# Side-chain swaps in an antibody Fv against a MaoC-like domain

The target is a bacterial MaoC-like domain-containing protein, and its site poses an awkward chemical problem. The surface is mostly β-strand, with acidic, basic, polar and hydrophobic side chains close together. A binder has to cover the greasy patches while compensating the charges and amides it strips of water.

Target sequence: MELNIGQCASISKTITGEDIERFAEVVEDRNPVHLDDQYAKQTIFKKRIAHGMLGAGLISAVIGTKLPGPGTIYLSQTLKFTAPVYIGDHITAEVTVKNIRKDKGIISLDTVVVNQDKKHVIQGEAVVMHR

Starting Fv: VH: QVQLVQSGAEVKKPGASVKVSCKASGYTFTGLAIHWVRQAPGQGLEWMGYIRPRNGRTKYNEKFRGKATMTSDTSASTAYMELSSLRSDDTAVYYCARSGIYTGAFGYWGQGTTVTVSS VL: DIVMTQSPSTLSASVGDRVTITCKASQDVGFWLAWYQQKPGKAPKLLISDADSLESGVPSRFSGSGSGTEFTLTISSLQPDDFATYFCQQHLLSHYTFGQGTKLEIK

In silico complex, binder last:
Amino acid sequence: MELNIGQCASISKTITGEDIERFAEVVEDRNPVHLDDQYAKQTIFKKRIAHGMLGAGLISAVIGTKLPGPGTIYLSQTLKFTAPVYIGDHITAEVTVKNIRKDKGIISLDTVVVNQDKKHVIQGEAVVMHR
Amino acid sequence: QVQLVQSGAEVKKPGASVKVSCKASGYTFTGLAIHWVRQAPGQGLEWMGYIRPRNGRTKYNEKFRGKATMTSDTSASTAYMELSSLRSDDTAVYYCARSGIYTGAFGYWGQGTTVTVSS
Amino acid sequence: DIVMTQSPSTLSASVGDRVTITCKASQDVGFWLAWYQQKPGKAPKLLISDADSLESGVPSRFSGSGSGTEFTLTISSLQPDDFATYFCQQHLLSHYTFGQGTKLEIK
């Protein structure tokens, strides 16, 4: 596969309550802000929010399945959570190639997640290996 | 050959605005970000931000948020940077720059646009 | 933000000298470090990317080394055309940052 700086790929998903419940079960993050309507109502979010890491998982899906795709090894990932994700939100993870070190097979990537209003919910950068 | 050609020098009064252009040629304009770099007189280089012409997405150095607005016109292969509410300390040379095909380092630079803000 | 600190700020040298300029990053930038040369009234010119990758058309007397937080630019035999200001830059994080510059002057 030939990579070029500026190349991009994305995956979108509408987040459901079931998605949040399954994620909480798998990763054992049962913080009531994600799972309990009554608790969440009393927070600054006013509703249940998805785990920030659930949204970040969509970045991993782009990297592992699309760009660079299969054979990619994750080396590092930075994440800044800039807005909440609510049930019913349609989020899009977008990955853009930023640097390529061909002799080492190392790629740096700009990674973002935006919602249906084009608001950034996650910003970050990844470094991966792909041969 | 890749070229970035910038608009000419500008002299402005405090409070005015200025829009610097950077016309790209020799590559597919939408394929790569255009970065803007500032150099105040006698000073070093300071990254201001970028625009990705493919989708118009920008990233700003926080120092320039609200001061600089970066846009592009894909049909003209041109990136723009507008500076608003100019002050004397906005006097600088402003460069546009582009990464290489395989390196994120800035392999291609415009010739620079001098903006002078004086009363 | 990753702060890039160069030393020395000014370096006086003679034609034929070997000169070394250092750049320290406040955080680990791996090998994502570039060196630029700038002459008065001109745009910067990329010399080295990725710590040690010499750009096409750049004379072989220029070399770069280092990784992580400490990097060097070396000119093995200084030529008259090399008197300029040199900047390092990390290109790992999208908030790109430059060193403050090193002015190389003729002795």

All structures and outcomes here are computed predictions, and none has been checked at the bench. Numbering runs sequentially along each chain rather than following an antibody scheme.

## Heavy-chain p.Ser99Ile

Heavy-chain Ser99, in CDR-H3, only grazes target Ile5. The binder is changed by p.Ser99Ile, and what follows is a predicted impairment of binding. The mutant has no reliably modelled position on the target, so I can only guess that a branched side chain crowds the loop. The starting design remains the running best.

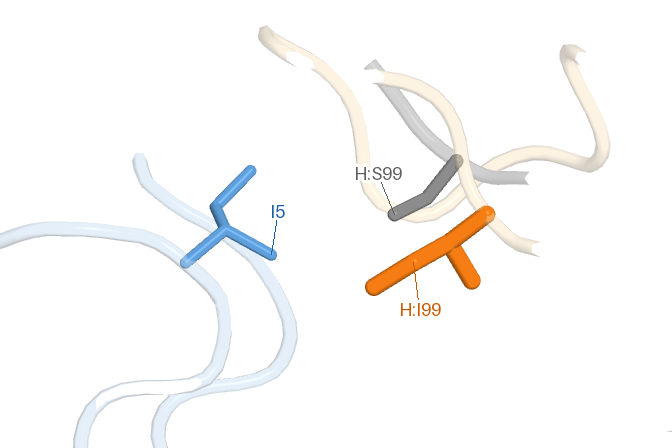
Heavy-chain p.Ser99Ile beside target Ile5, with the old side chain gray, the new one orange and the target blue. In every panel, a dashed line is a polar contact in that particular model; only those that persist from model to model count as bonds in the text.

## Light-chain p.Gly30Leu

Light-chain Gly30, in CDR-L1, makes no lasting contact with the target. Given p.Gly30Leu, the mutant is expected to surpass the running best in binding. The leucine rests against target Val127, and that hydrophobic contact probably outweighs the loss of packing between heavy-chain Tyr102 and target Lys102. The swap is carried forward.

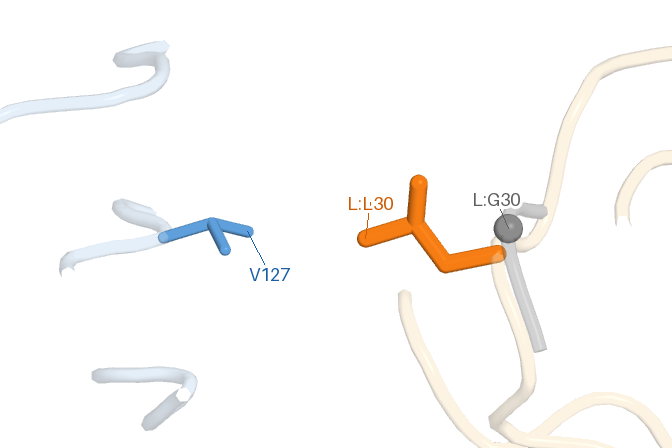
Light-chain p.Gly30Leu with target Val127.

## Heavy-chain p.Gly100Ile and light-chain p.Asp52Lys

Heavy-chain Gly100, in CDR-H3, brushes target Ile5, while light-chain Asp52, in CDR-L2, forms a salt bridge with target Arg101. Were the binder to take on p.Gly100Ile and p.Asp52Lys, the predicted result would be a large loss of binding. No dependable complex emerges. Lysine facing arginine should be repulsive, and isoleucine may strain the loop, but their effects cannot be separated. Both are dropped.

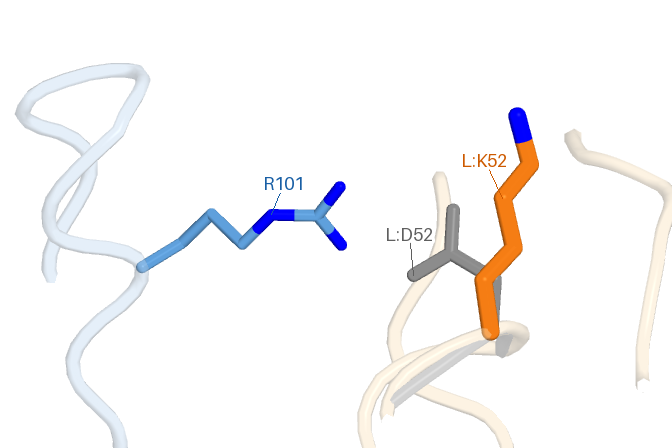
Light-chain p.Asp52Lys near target Arg101, with the mutant laid onto the earlier design's pose.

## Heavy-chain p.Ile101Asp

Heavy-chain Ile101, also in CDR-H3, makes only glancing contact with target Ile5. The p.Ile101Asp mutant is modelled as a better binder than the running best. Aspartate touches Ile5 just as lightly, so the contacts do not explain the gain. Perhaps a polar residue suits the loop better here. The swap is kept.

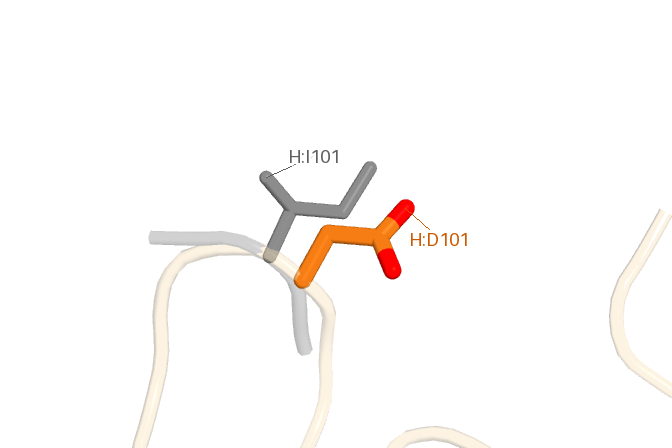
Heavy-chain p.Ile101Asp, with no target residue close enough to be drawn.

## Heavy-chain p.Arg52Asp

Heavy-chain Arg52, in CDR-H2, lies against target Thr96 and pairs with target Asp110. The model suggests that p.Arg52Asp leaves affinity far lower than before.

The aspartate finds no steady partner. Heavy-chain Arg54 also loses its salt bridge to target Glu94, and light-chain Leu30 leaves target Val127. A short acid facing an acidic patch probably unsettles the wider interface. Arginine stays.

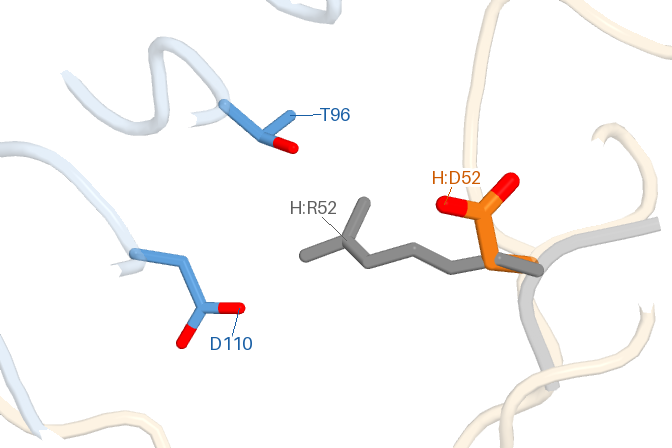
Heavy-chain p.Arg52Asp with target Thr96 and Asp110.

## Light-chain p.Leu93Phe

Light-chain Leu93, in CDR-L3, leans on target Glu125. Changing it by p.Leu93Phe has no net effect on predicted binding. The ring skims target Thr78, Lys98 and Glu125, and extra hydrophobic bulk apparently earns little among these polar neighbours. The running best is unchanged.

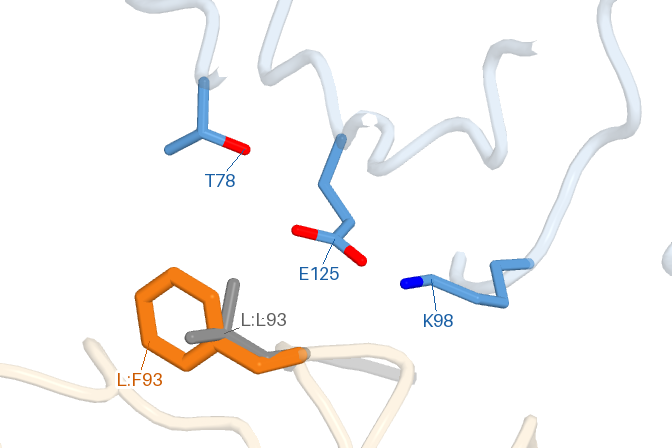
Light-chain p.Leu93Phe with target Thr78, Lys98 and Glu125.

## Light-chain p.His91Gln

Light-chain His91, in CDR-L3, hydrogen-bonds to target Asn99 through both backbone and side-chain interactions. Given p.His91Gln, the mutant is expected to fall far short of the running best in binding. Its placement on the target becomes uncertain. Glutamine can also hydrogen-bond, so I suspect that the shape of the imidazole and the direction of its bonds matter. Histidine is retained.

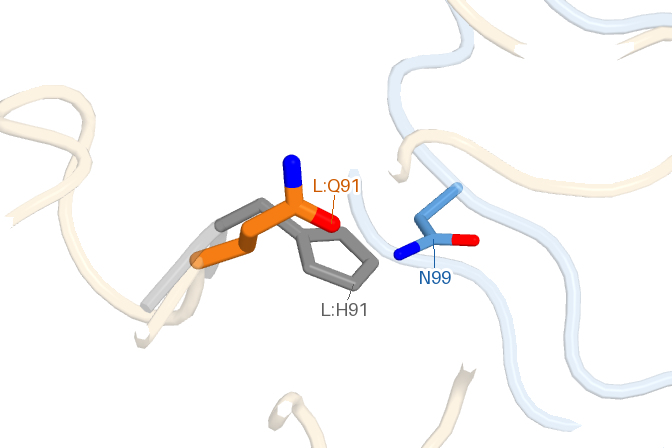
Light-chain p.His91Gln with target Asn99.

## Light-chain p.Trp32Phe

Light-chain Trp32, in CDR-L1, lies across target Asn99, Ile100 and Arg101. Were the binder to take on p.Trp32Phe, there would be essentially no change in computed binding. Phenylalanine covers target Asn99, Arg101 and Ile106, suggesting that a smaller aromatic face can do much the same job. The running best keeps tryptophan.

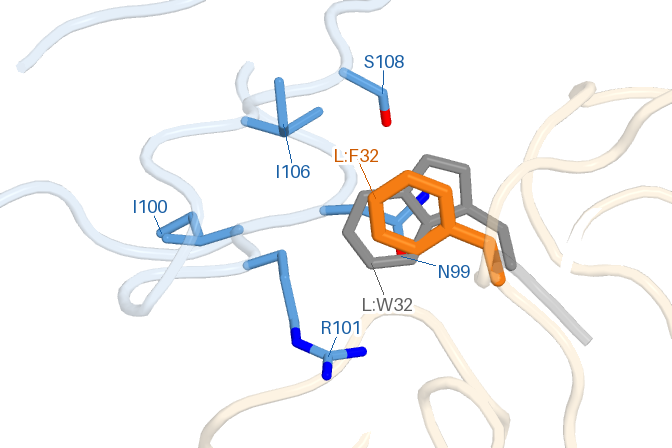
Light-chain p.Trp32Phe with target Asn99, Ile100, Arg101, Ile106 and Ser108.

## Light-chain p.Phe31Glu

Light-chain Phe31, in CDR-L1, sits against target Arg101, Lys104 and Ile106. The p.Phe31Glu mutant is predicted to be about as good a binder as the running best. Glutamate trades that packing for a salt bridge with Arg101, while the backbone hydrogen bond between light-chain Asp50 and the same arginine disappears. Gains and losses seem to cancel, and the swap is not kept.

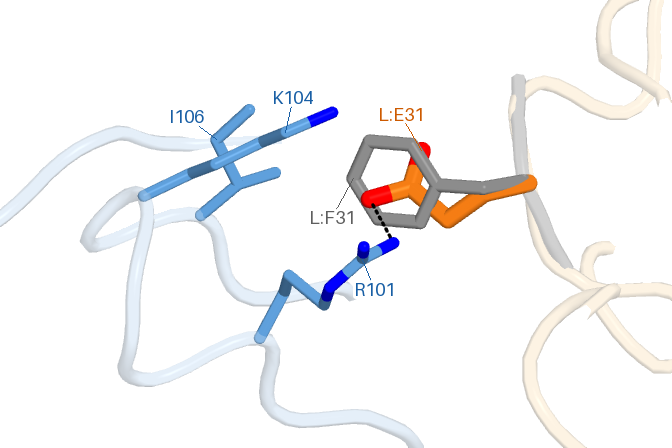
Light-chain p.Phe31Glu with target Arg101, Lys104 and Ile106.

## Light-chain p.Leu93Arg

Light-chain Leu93 still rests against target Glu125. The model suggests that p.Leu93Arg leaves affinity higher than before.

Arginine preserves the packing and adds a salt bridge to Glu125, although light-chain Ser94 gives up a hydrogen bond to that residue. Since phenylalanine brings no gain here, complementary charge is a likelier explanation than size. The swap joins the running best.

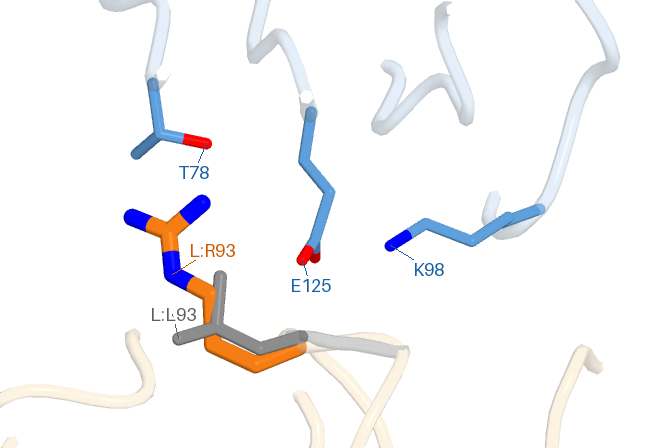
Light-chain p.Leu93Arg with target Thr78, Lys98 and Glu125.

## Heavy-chain p.Ser99Asp and light-chain p.Trp32Asp

In the running best, heavy-chain Ser99 grazes target Ile5 and light-chain Trp32 covers target Asn99. The binder is changed by p.Ser99Asp and p.Trp32Asp, and what follows is a severe predicted impairment. The mutant cannot be placed with confidence. Losing the aromatic face could be responsible, but so could replacing the serine, which isoleucine also substitutes for poorly. Neither swap is kept.

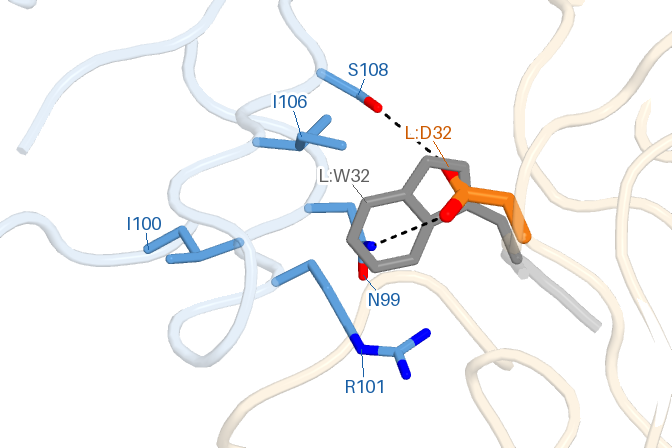
Light-chain p.Trp32Asp with target Asn99, Ile100, Arg101, Ile106 and Ser108.

## Heavy-chain p.Arg54Gln

Heavy-chain Arg54, in CDR-H2, contacts target Cys8 and forms a salt bridge with target Glu94. Given p.Arg54Gln, the mutant is expected to roughly equal the running best in binding. Glutamine keeps only a faint touch on Cys8. The bridge looks dispensable, perhaps because other CDR-H2 arginines can reach Glu94. The swap is not carried forward.

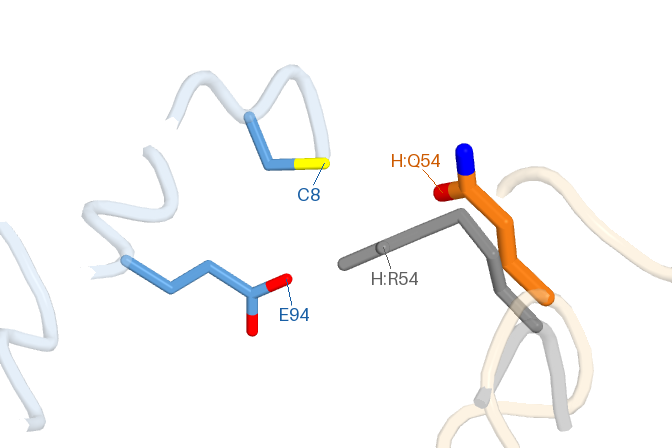
Heavy-chain p.Arg54Gln with target Cys8 and Glu94.

## Heavy-chain p.Ala105Leu

Heavy-chain Ala105, in CDR-H3, just reaches target Asn99. Were the binder to take on p.Ala105Leu, the modelled result would be a large loss of binding. There is no trustworthy arrangement from which to read new contacts. Leucine may be too bulky here and displace neighbouring heavy-chain Gly104, a hydrogen-bond partner of Asn99. Alanine stays.

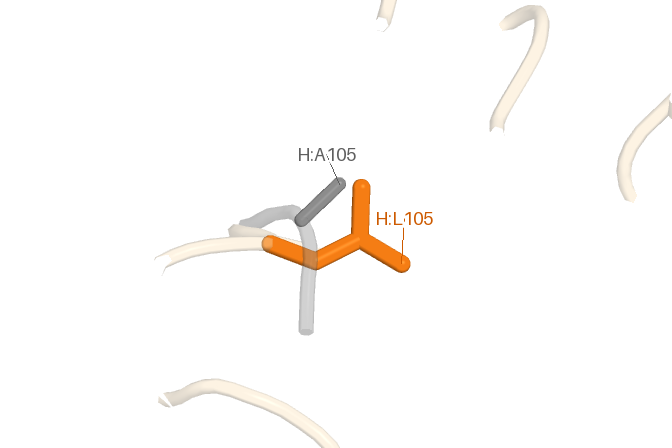
Heavy-chain p.Ala105Leu laid onto the earlier design's pose, with no target residue near enough to be drawn.

## Heavy-chain p.Arg52Asn and light-chain p.His91Glu

Heavy-chain Arg52 now bridges target Glu94 and Asp110 while lying against Thr96, and light-chain His91 still holds target Asn99. The mutant with p.Arg52Asn and p.His91Glu is predicted to be a much worse binder than the running best.

The new asparagine has no stable contact, and the glutamate hydrogen-bonds to Asn99 without the backbone interaction. Heavy-chain Arg57 shifts from target Val114 to Val112, and light-chain Ser94 loses a hydrogen bond to target Asp110. Both positions are sensitive to other swaps made singly, so either could account for the loss. Both swaps are discarded.

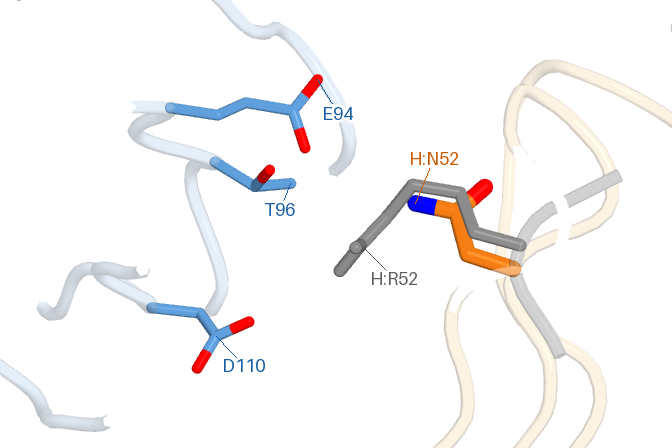
Heavy-chain p.Arg52Asn with target Glu94, Thr96 and Asp110.

## Light-chain p.Phe31Met and p.Leu92Phe

Light-chain Phe31 sits against target Arg101, Lys104 and Ile106, and light-chain Leu92, in CDR-L3, makes a backbone hydrogen bond to target Lys98. The model suggests that p.Phe31Met with p.Leu92Phe leaves affinity higher than before.

Methionine retains only the Arg101 contact, while the new phenylalanine keeps the backbone bond and reaches target Val127. Elsewhere, heavy-chain Arg57 comes off target Val114, light-chain Arg93 stops packing against target Glu125, and light-chain Ser94 loses its bond to target Asp110. Fuller burial of Val127 is a plausible benefit, but neither swap is tested alone. Both are kept.

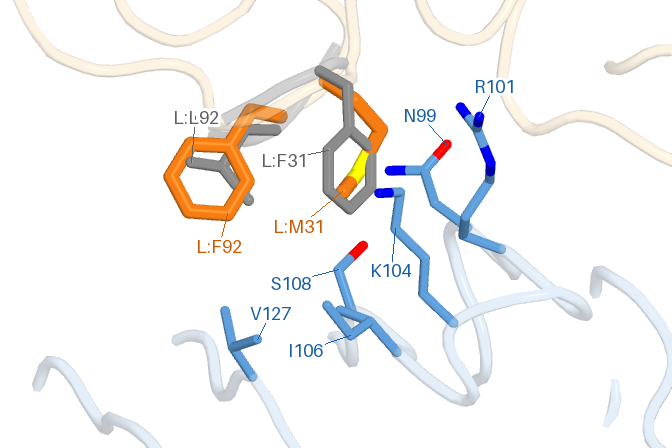
Light-chain p.Leu92Phe and p.Phe31Met with target Asn99, Arg101, Lys104, Ile106, Ser108 and Val127.

## The accumulated swaps

The overall best design carries heavy-chain p.Ile101Asp and light-chain p.Gly30Leu, p.Phe31Met, p.Leu92Phe and p.Leu93Arg. It is predicted to bind far better than the start, with a confidently modelled interface.

Its sequence: VH: QVQLVQSGAEVKKPGASVKVSCKASGYTFTGLAIHWVRQAPGQGLEWMGYIRPRNGRTKYNEKFRGKATMTSDTSASTAYMELSSLRSDDTAVYYCARSGDYTGAFGYWGQGTTVTVSS VL: DIVMTQSPSTLSASVGDRVTITCKASQDVLMWLAWYQQKPGKAPKLLISDADSLESGVPSRFSGSGSGTEFTLTISSLQPDDFATYFCQQHFRSHYTFGQGTKLEIK

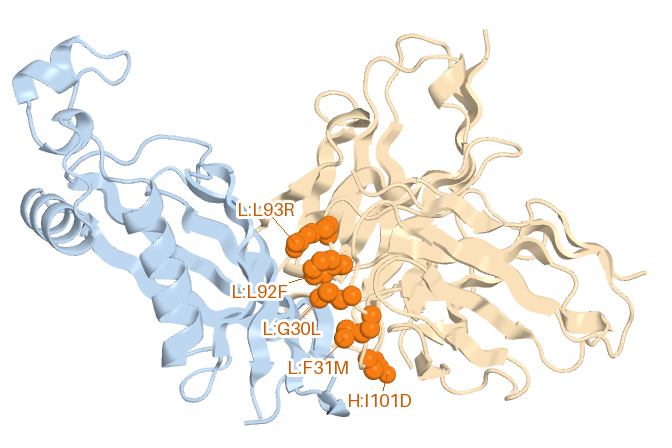
The whole final complex, with the target pale blue, the binder pale orange and side chains that differ from the start as orange spheres.

The predictions favor a polar core in which heavy-chain Arg52 meets target Thr96 and Asp110, and light-chain His91 hydrogen-bonds to target Asn99. They also favor an aromatic ring at light-chain 32, either tryptophan or phenylalanine, and probably an acid at light-chain 52 facing target Arg101, although those features are removed only in double mutants.

Around that core, the predictions reward hydrophobic cover for target Val127, from light-chain Leu30 and possibly Phe92. They prefer arginine at light-chain 93 near target Glu125, though its salt bridge is not among the final model's contacts, and aspartate at heavy-chain 101 for reasons that remain unclear. Light-chain 31 and heavy-chain 54 appear more forgiving.

The changes to avoid, by these predictions, are added bulk at heavy-chain Ser99 and Ala105, and perhaps Gly100, and charges that repel target Asp110 or Arg101. Those small CDR-H3 residues hardly touch the target, yet the models favor keeping them small.